# Side-chain replacements in a nanobody against peflin

This largely helical site on peflin mixes aromatic and aliphatic side chains with charged and polar ones. A binder must therefore cover greasy surface while leaving the neighbouring polar groups either a partner or access to water.

Peflin target sequence: MIGMFDRDRNGTINFNEFAALWKYIQDWRNCFERFDRDRSGNIDANELNHALQTFGYNVSPAFCAVLVRKFDRSDARTMKLDDFIQCCVMIKSLTEAFRKKDTALRGTVKIHYEEFLEMVLENGIH

Starting nanobody sequence: EVKLVESGGGLVQPGGSLRLSCAASGFTFSKFLMAWYRQTPGKQRDLVADITPWGSTYYGDSVKGRFTISRDNTKNTVYLQMNSLKPEDTAVYYCTALRMTVVTRGEIYESWGQGTQVTVSS

Modelled complex:
Amino acid sequence: MIGMFDRDRNGTINFNEFAALWKYIQDWRNCFERFDRDRSGNIDANELNHALQTFGYNVSPAFCAVLVRKFDRSDARTMKLDDFIQCCVMIKSLTEAFRKKDTALRGTVKIHYEEFLEMVLENGIH
Amino acid sequence: EVKLVESGGGLVQPGGSLRLSCAASGFTFSKFLMAWYRQTPGKQRDLVADITPWGSTYYGDSVKGRFTISRDNTKNTVYLQMNSLKPEDTAVYYCTALRMTVVTRGEIYESWGQGTQVTVSS
């Protein structure tokens, strides 16, 4: 989802704000196209796995198949650009929350039940 | 300074083998996706193979089963083992390094080597 530009008080959007949004969108498009090997406009679970690992998130192909099923609104077992962005942003948010508690970098944490619910609510809303 | 230096190219007969190496310096090698592209005159560069920081690989259809990409993060080197070479594999092979921080900060870092010639002819 594209964030709102901050308009000046006379209701216009300055060139710098527009340029920043355009660059953000182009960067995501470039990223998506890098992993959309057949240029179908869609990313499958294997392509998603490759992309997430390139971003620094070491997840399995099986987990990526789950992600595709959850974000795929078309029943094609693939992701379009906007689904891909939402998925990557969610993974970033969840990973950052996990890493705050995994200070020893063990890959596991112990959390209280309410703490877990808070993590889900905070990262599922954004 | 980022540097990618390819080696191991040359002339080989059909059915032969070559091993390309790409020595990297000037960046944190273990965080980058490493790839090999190839280019024939008058054509676009084609992705041959790539390998993620954690070792997941991708191969183009025309080389799958014949080529193997690997990396050694302790030597900052990526390799392409090319077996059962065919005349259509003749190209300049480029080593590339890619890191994307789009999710965290919106930057794409990409570097290319100078290339090494591979020629497969009878």

All structures and outcomes here were computed, and none has been tested experimentally. Residues are numbered sequentially along each chain, without an antibody numbering scheme.

At the start, the binder's CDR2 loop lay against target R37, H50, Q53 and the G56–N58 loop, while CDR3 covered target W28, C31, R34, F55 and their neighbours. Every replacement was made in the binder, and each variant was compared with the baseline, the best design up to that point.

## W54→Y

With W54→Y in CDR2, predicted binding was much stronger. Like tryptophan, tyrosine rested against target Q53, G56, Y57 and N58, and it added a hydrogen bond to the G56 backbone. Elsewhere, binder Y37 gained a hydrogen bond to target R34. The smaller ring may have fitted the target loop better, so the new bonds need not explain the gain. This variant became the baseline.

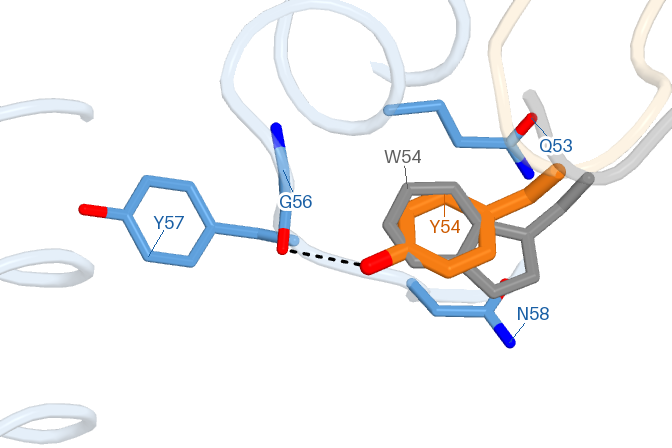
W54→Y beside target Q53, G56, Y57 and N58, with the old side chain gray, the new one orange and target residues blue. The close-ups each come from a single predicted structure, whose polar contacts are dashed; only those that persist from model to model count as bonds in the text.

## Y54→T, V102→F and T104→N

Combining Y54→T, V102→F and T104→N was predicted to diminish binding greatly. In the baseline, binder Y54 had covered the target loop, V102 had met target D27, W28, C31 and F55, and T104 had touched target K92. The variant could not be placed reliably, so losing a ring at 54 and crowding at 102 were only possible causes.

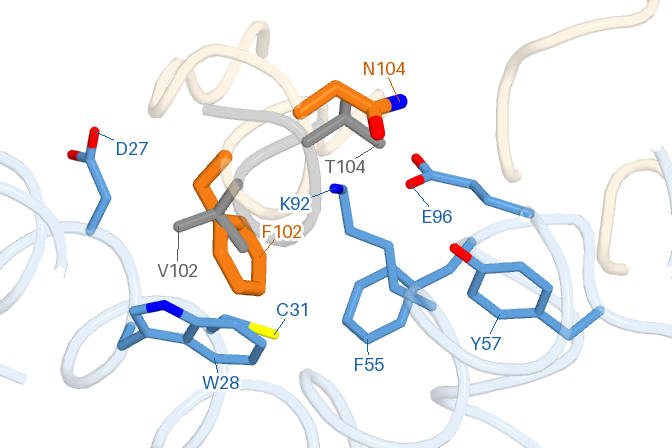
V102→F and T104→N near target D27, W28, F55 and K92.

## Y54→D, S56→I and V103→I

Predicted binding was far weaker with Y54→D, S56→I and V103→I. No dependable complex emerged. Aspartate put a charge in place of the ring, and isoleucine at 56 lacked the hydroxyl that had bonded to target H50. Binder V103, previously against target W28, F55, C88 and K92, also grew larger. Any of these changes could have contributed.

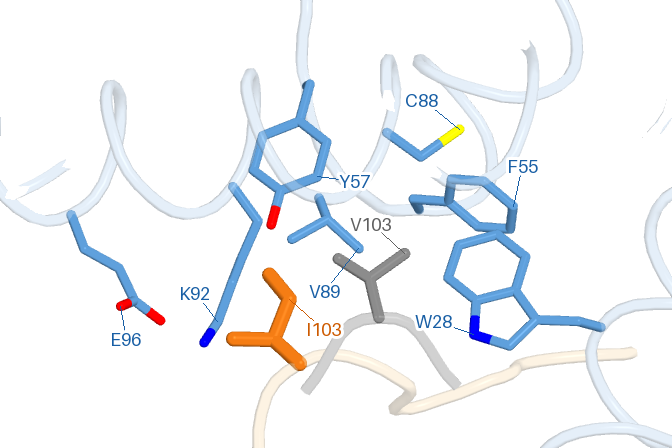
V103→I laid onto the baseline pose, near target W28, F55, C88 and K92.

## A35→E, Y54→A and S56→H

Together, A35→E, Y54→A and S56→H were expected to reduce affinity sharply. Binder A35 had made no steady target contact, whereas Y54 and S56 had both engaged the surface around target Q53. Disturbing that patch was a plausible cause, but the variant's position was too uncertain to tell.

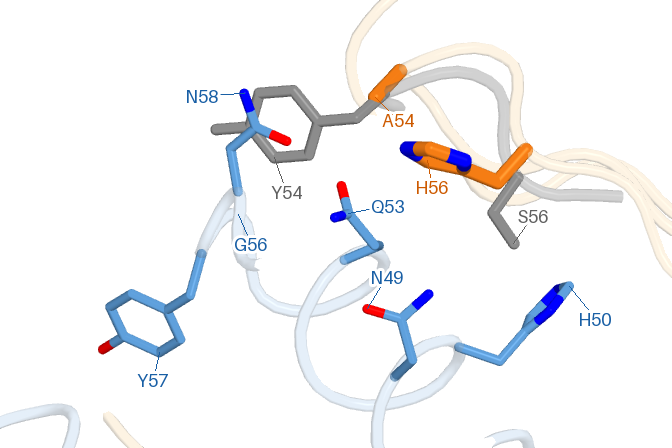
Y54→A and S56→H near target H50, Q53, G56 and Y57.

## V102→S, V103→Y and R105→P

The CDR3 replacements V102→S, V103→Y and R105→P were predicted to boost binding. Serine stayed against target W28 and F55, gave up D27 and C31, and hydrogen-bonded to target Y57. Tyrosine at 103 kept only target K92. Proline settled against target D27 and W28, where arginine had lacked a steady partner.

Binder Y37 lost its bond to target R34, and binder T104 left target K92. Proline may have compensated by adding contact and stiffening the loop, although its effect was not isolated. All three replacements were carried forward.

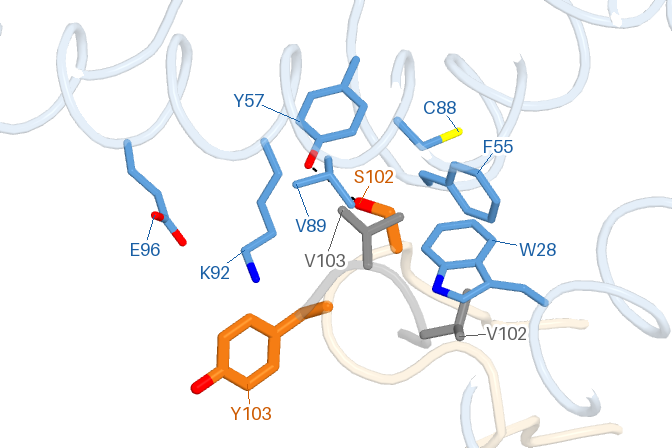
V102→S and V103→Y among target W28, F55, Y57 and K92.

## S102→F

S102→F made predicted binding weaker. Phenylalanine touched target W28, F55, Y57 and K92, but could not form serine's hydrogen bond to Y57. Although a ring suits aromatic neighbours chemically, this one may have been too bulky to sit comfortably. The baseline kept serine.

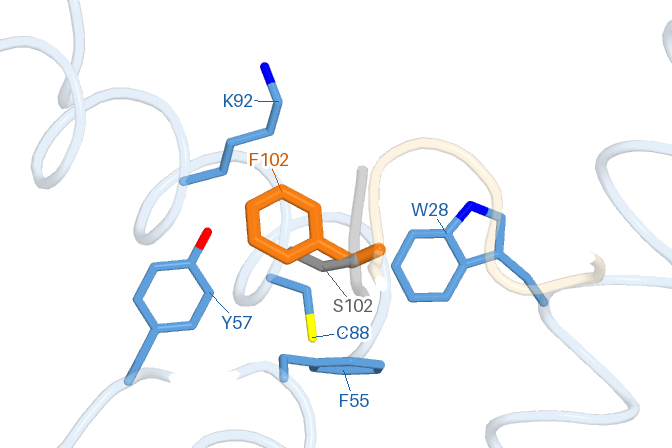
S102→F among target W28, F55, Y57, C88 and K92.

## S102→V and Y103→R

The pair S102→V and Y103→R was expected to enhance affinity. Valine gave up the bond to target Y57, kept W28 and F55, and reached C88, V89 and K92, roughly the site once held by binder V103. Arginine, like tyrosine before it, lay along target K92. A compact nonpolar group probably suited this largely hydrophobic patch, though either replacement could have helped. Both entered the baseline.

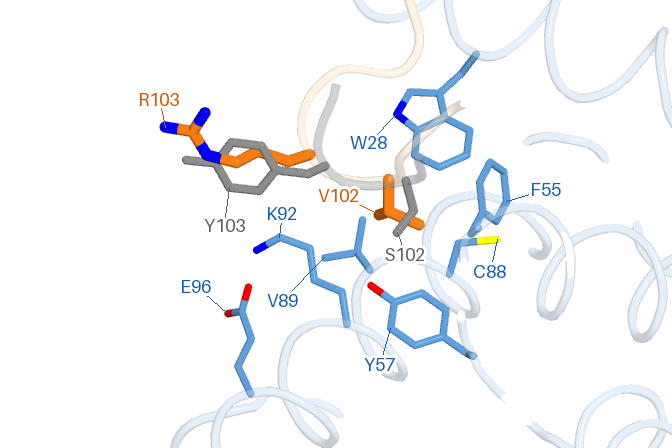
S102→V and Y103→R near target W28, F55, C88, V89 and K92.

## G55→K, Y58→I and L98→F

For G55→K, Y58→I and L98→F, predicted binding was much weaker. Lysine found no steady partner, whereas glycine had grazed target Q53. Isoleucine kept target R37 and added H50, and phenylalanine kept target R34 and added T54. Other contacts formed too, but binder S56 lost its hold on target H50, and binder Y54 left target Y57. These CDR2 losses may have outweighed the additions.

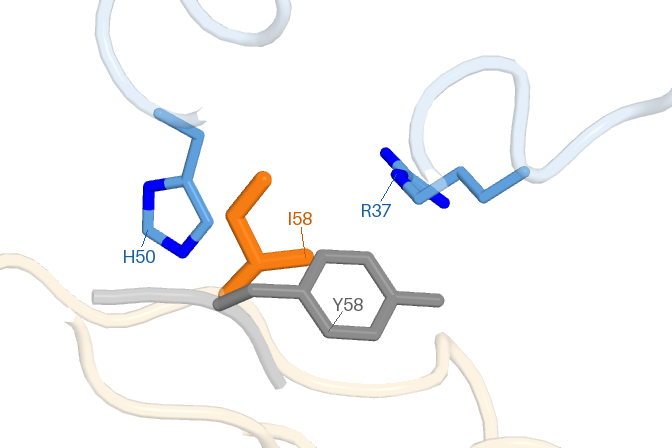
Y58→I beside target R37 and H50.

## R99→Q, M100→D and I108→W

A variant carrying R99→Q, M100→D and I108→W was predicted to diminish binding severely. Position 99 remained without steady contact. Methionine had nestled among target C31, R34, F35 and F55; aspartate abandoned them, and tryptophan at 108, replacing an isoleucine that only brushed R34, took over. Binder V102 also lost target W28, C88 and V89. The cost of burying a carboxylate may have forced CDR3 into a poorer arrangement.

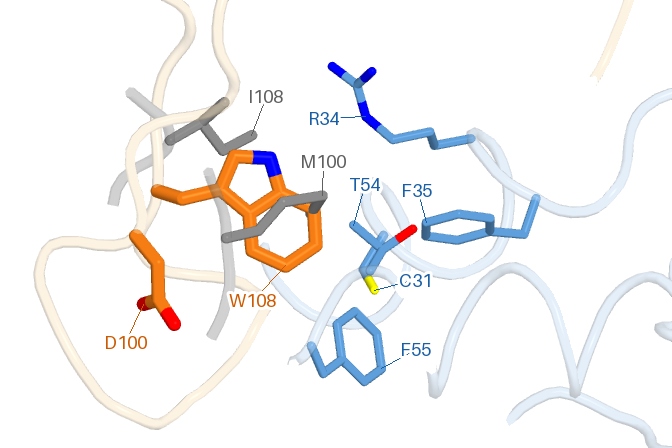
M100→D and I108→W near target C31, R34, F35 and F55.

## T57→Q

T57→Q left predicted binding about the same. Both side chains only skimmed target H50, which suggested that this position contributed little. Threonine was retained.

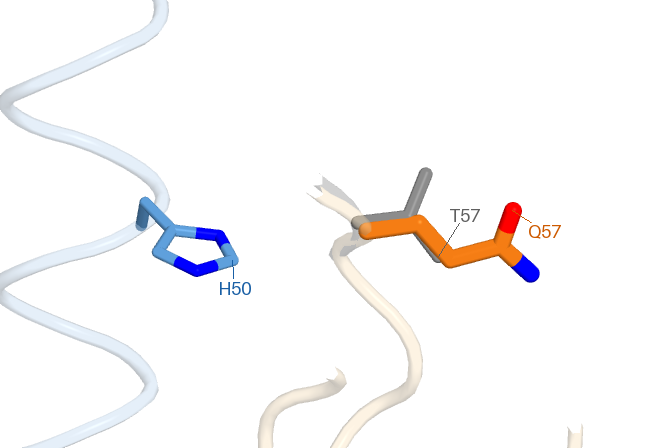
T57→Q beside target H50.

## Y54→F

Expected affinity was essentially unchanged by Y54→F. Phenylalanine covered the same target residues without the hydrogen bond to G56, while binder R103 gained a salt bridge to target E96. The ring thus seemed more important than the hydroxyl, unless the new bridge masked a loss. Tyrosine stayed in the baseline.

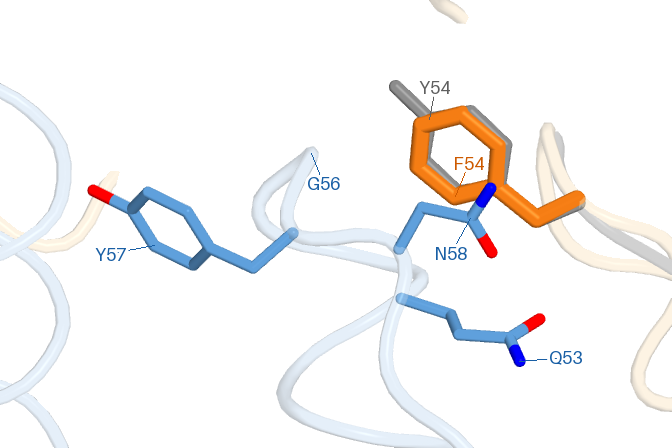
Y54→F against target Q53, G56, Y57 and N58.

## G55→A, S56→G and V102→K

G55→A, S56→G and V102→K were together expected to reduce affinity. Alanine made no steady contact, glycine lost serine's hydrogen bonds to target H50 and Q53, and lysine left the patch that valine had occupied. The binder shifted and gained some contacts, but its M100 traded target C31, R34 and F35 for W28. Both the lost bonds and a charge ill suited to nonpolar surroundings may have mattered.

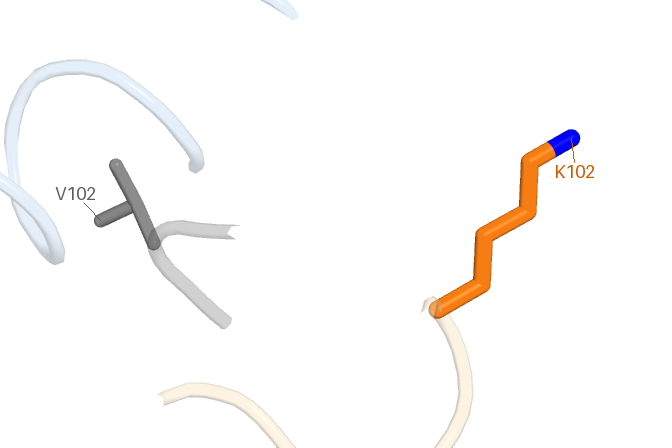
V102→K with the old binder laid onto the new pose and no target residue near enough to draw.

## Y58→N, P105→L and I108→P

Predicted binding became far weaker after Y58→N, P105→L and I108→P. Binder Y58 had leaned on target R37, P105 had met target D27 and W28, and I108 had grazed target R34. Removing one proline and adding another might have reshaped CDR3, but there was no trustworthy structure to confirm this.

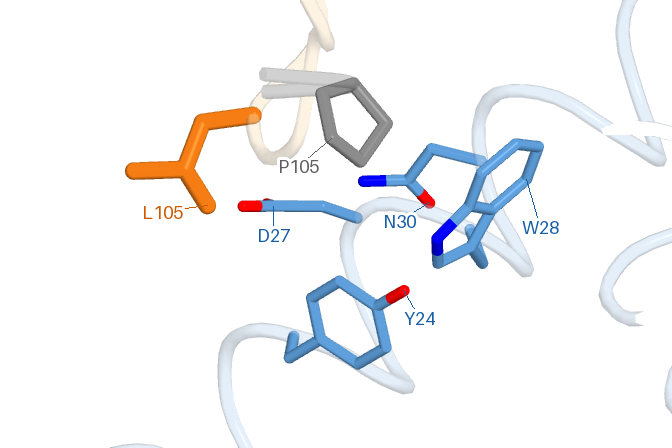
P105→L laid onto the baseline pose, near target Y24, D27, W28 and N30.

## T52→L, Y54→L and Y58→Q

The CDR2 set T52→L, Y54→L and Y58→Q was predicted to diminish binding greatly. It removed the hydroxyl that had bonded to target Q53, along with the rings facing the target loop and R37. The binding geometry was uncertain, and these losses could not be ranked.

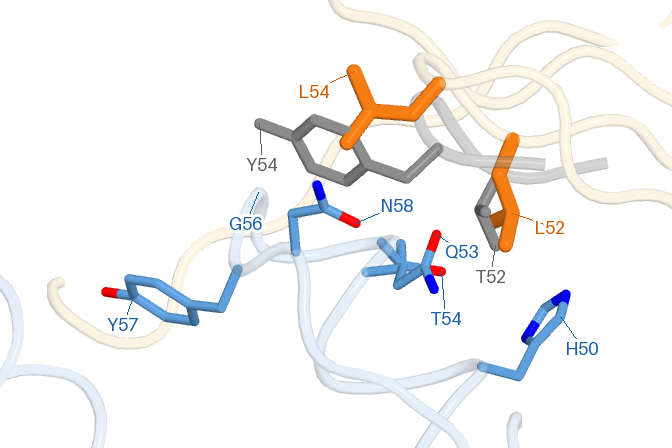
T52→L and Y54→L near target H50, Q53, G56 and Y57.

## R99→Y

R99→Y made little difference to predicted binding. Neither residue contacted the target steadily, which probably explained why a charge could be exchanged for a ring. The baseline kept arginine.

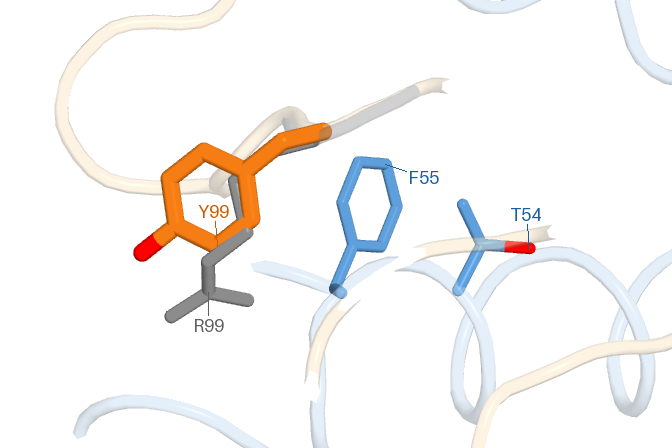
R99→Y with target T54 and F55.

## T52→D

On its own, T52→D was expected to reduce affinity sharply. Threonine had fitted against target H50 and Q53 while hydrogen-bonding to Q53. Aspartate lacks both its methyl and its hydroxyl, and is costly to strip of water. The site therefore appeared to prefer a small neutral group, although the variant gave no reliable contacts to inspect.

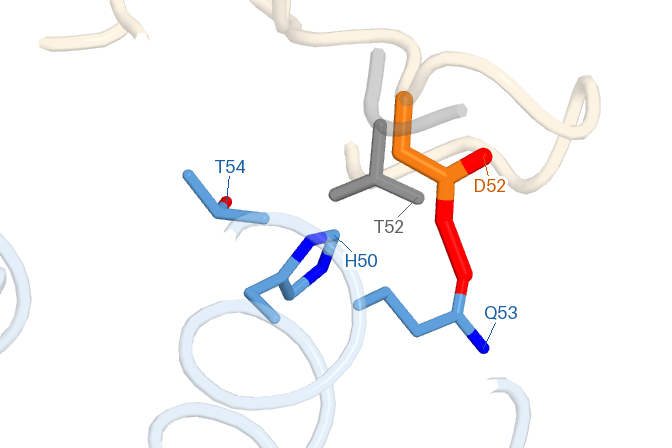
T52→D beside target H50, Q53 and T54.

## T52→N and E110→W

With T52→N and E110→W, predicted binding was much weaker. The binder again had no well-defined placement. Its E110 had only brushed target R34 in the baseline, so losing threonine's fit against target H50 and Q53 seemed the likelier cause, though the bulky tryptophan could also have interfered.

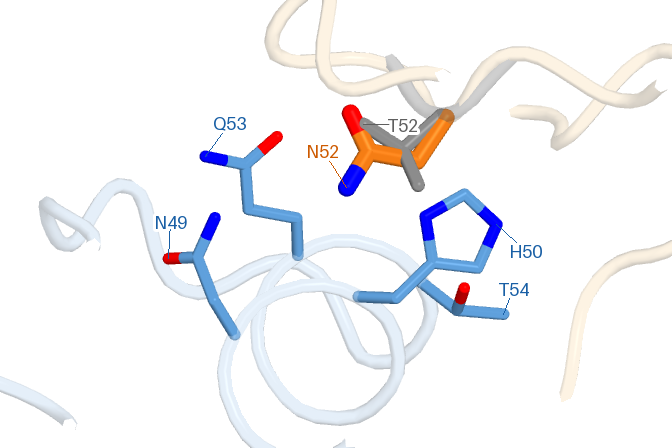
T52→N laid onto the baseline pose, near target N49, H50, Q53 and T54.

## The resulting design

The best design was the variant that introduced S102→V and Y103→R. Relative to the start it carried W54→Y, V103→R and R105→P, and its predicted binding was much stronger.

Final sequence: EVKLVESGGGLVQPGGSLRLSCAASGFTFSKFLMAWYRQTPGKQRDLVADITPYGSTYYGDSVKGRFTISRDNTKNTVYLQMNSLKPEDTAVYYCTALRMTVRTPGEIYESWGQGTQVTVSS

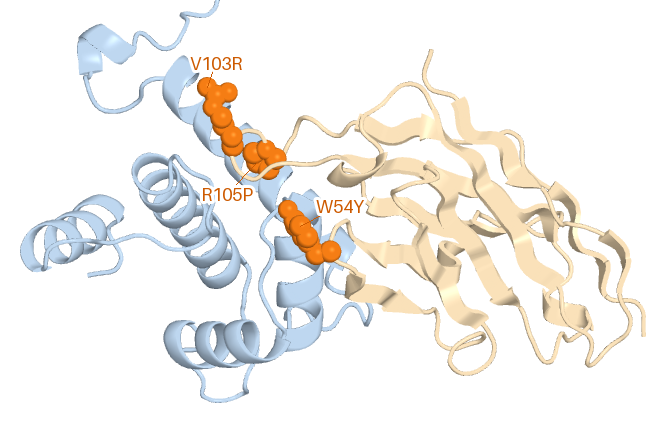
The whole complex, with peflin pale blue, the binder pale orange and side chains that differ from the start as orange spheres.

## What peflin asks of a binder

In CDR2, the predictions favored threonine at 52 against target H50 and Q53, and tyrosine or phenylalanine at 54 against the target G56–N58 loop. The best design also kept binder S56 bonded to target H50, with binder D50 forming a salt bridge to target R37 and binder Y58 resting on that arginine. None of these three was varied alone.

In CDR3, the favored combination placed methionine at 100 by target F35 and F55, compact valine at 102 among target W28, C88 and V89, arginine at 103 along target K92, and proline at 105 by target D27 and W28. That evidence came mostly from grouped replacements. Binder positions 57 and 99 tolerated the single changes tried.

The predictions argued against aspartate at 52 and a bulky ring at 102 and, less directly, against charge at 100 or 102 and loss of the rings at 54 and 58. Overall, they favored close-fitting nonpolar groups on the hydrophobic patch, with the CDR2 hydrogen bonds to target H50 and Q53 left intact.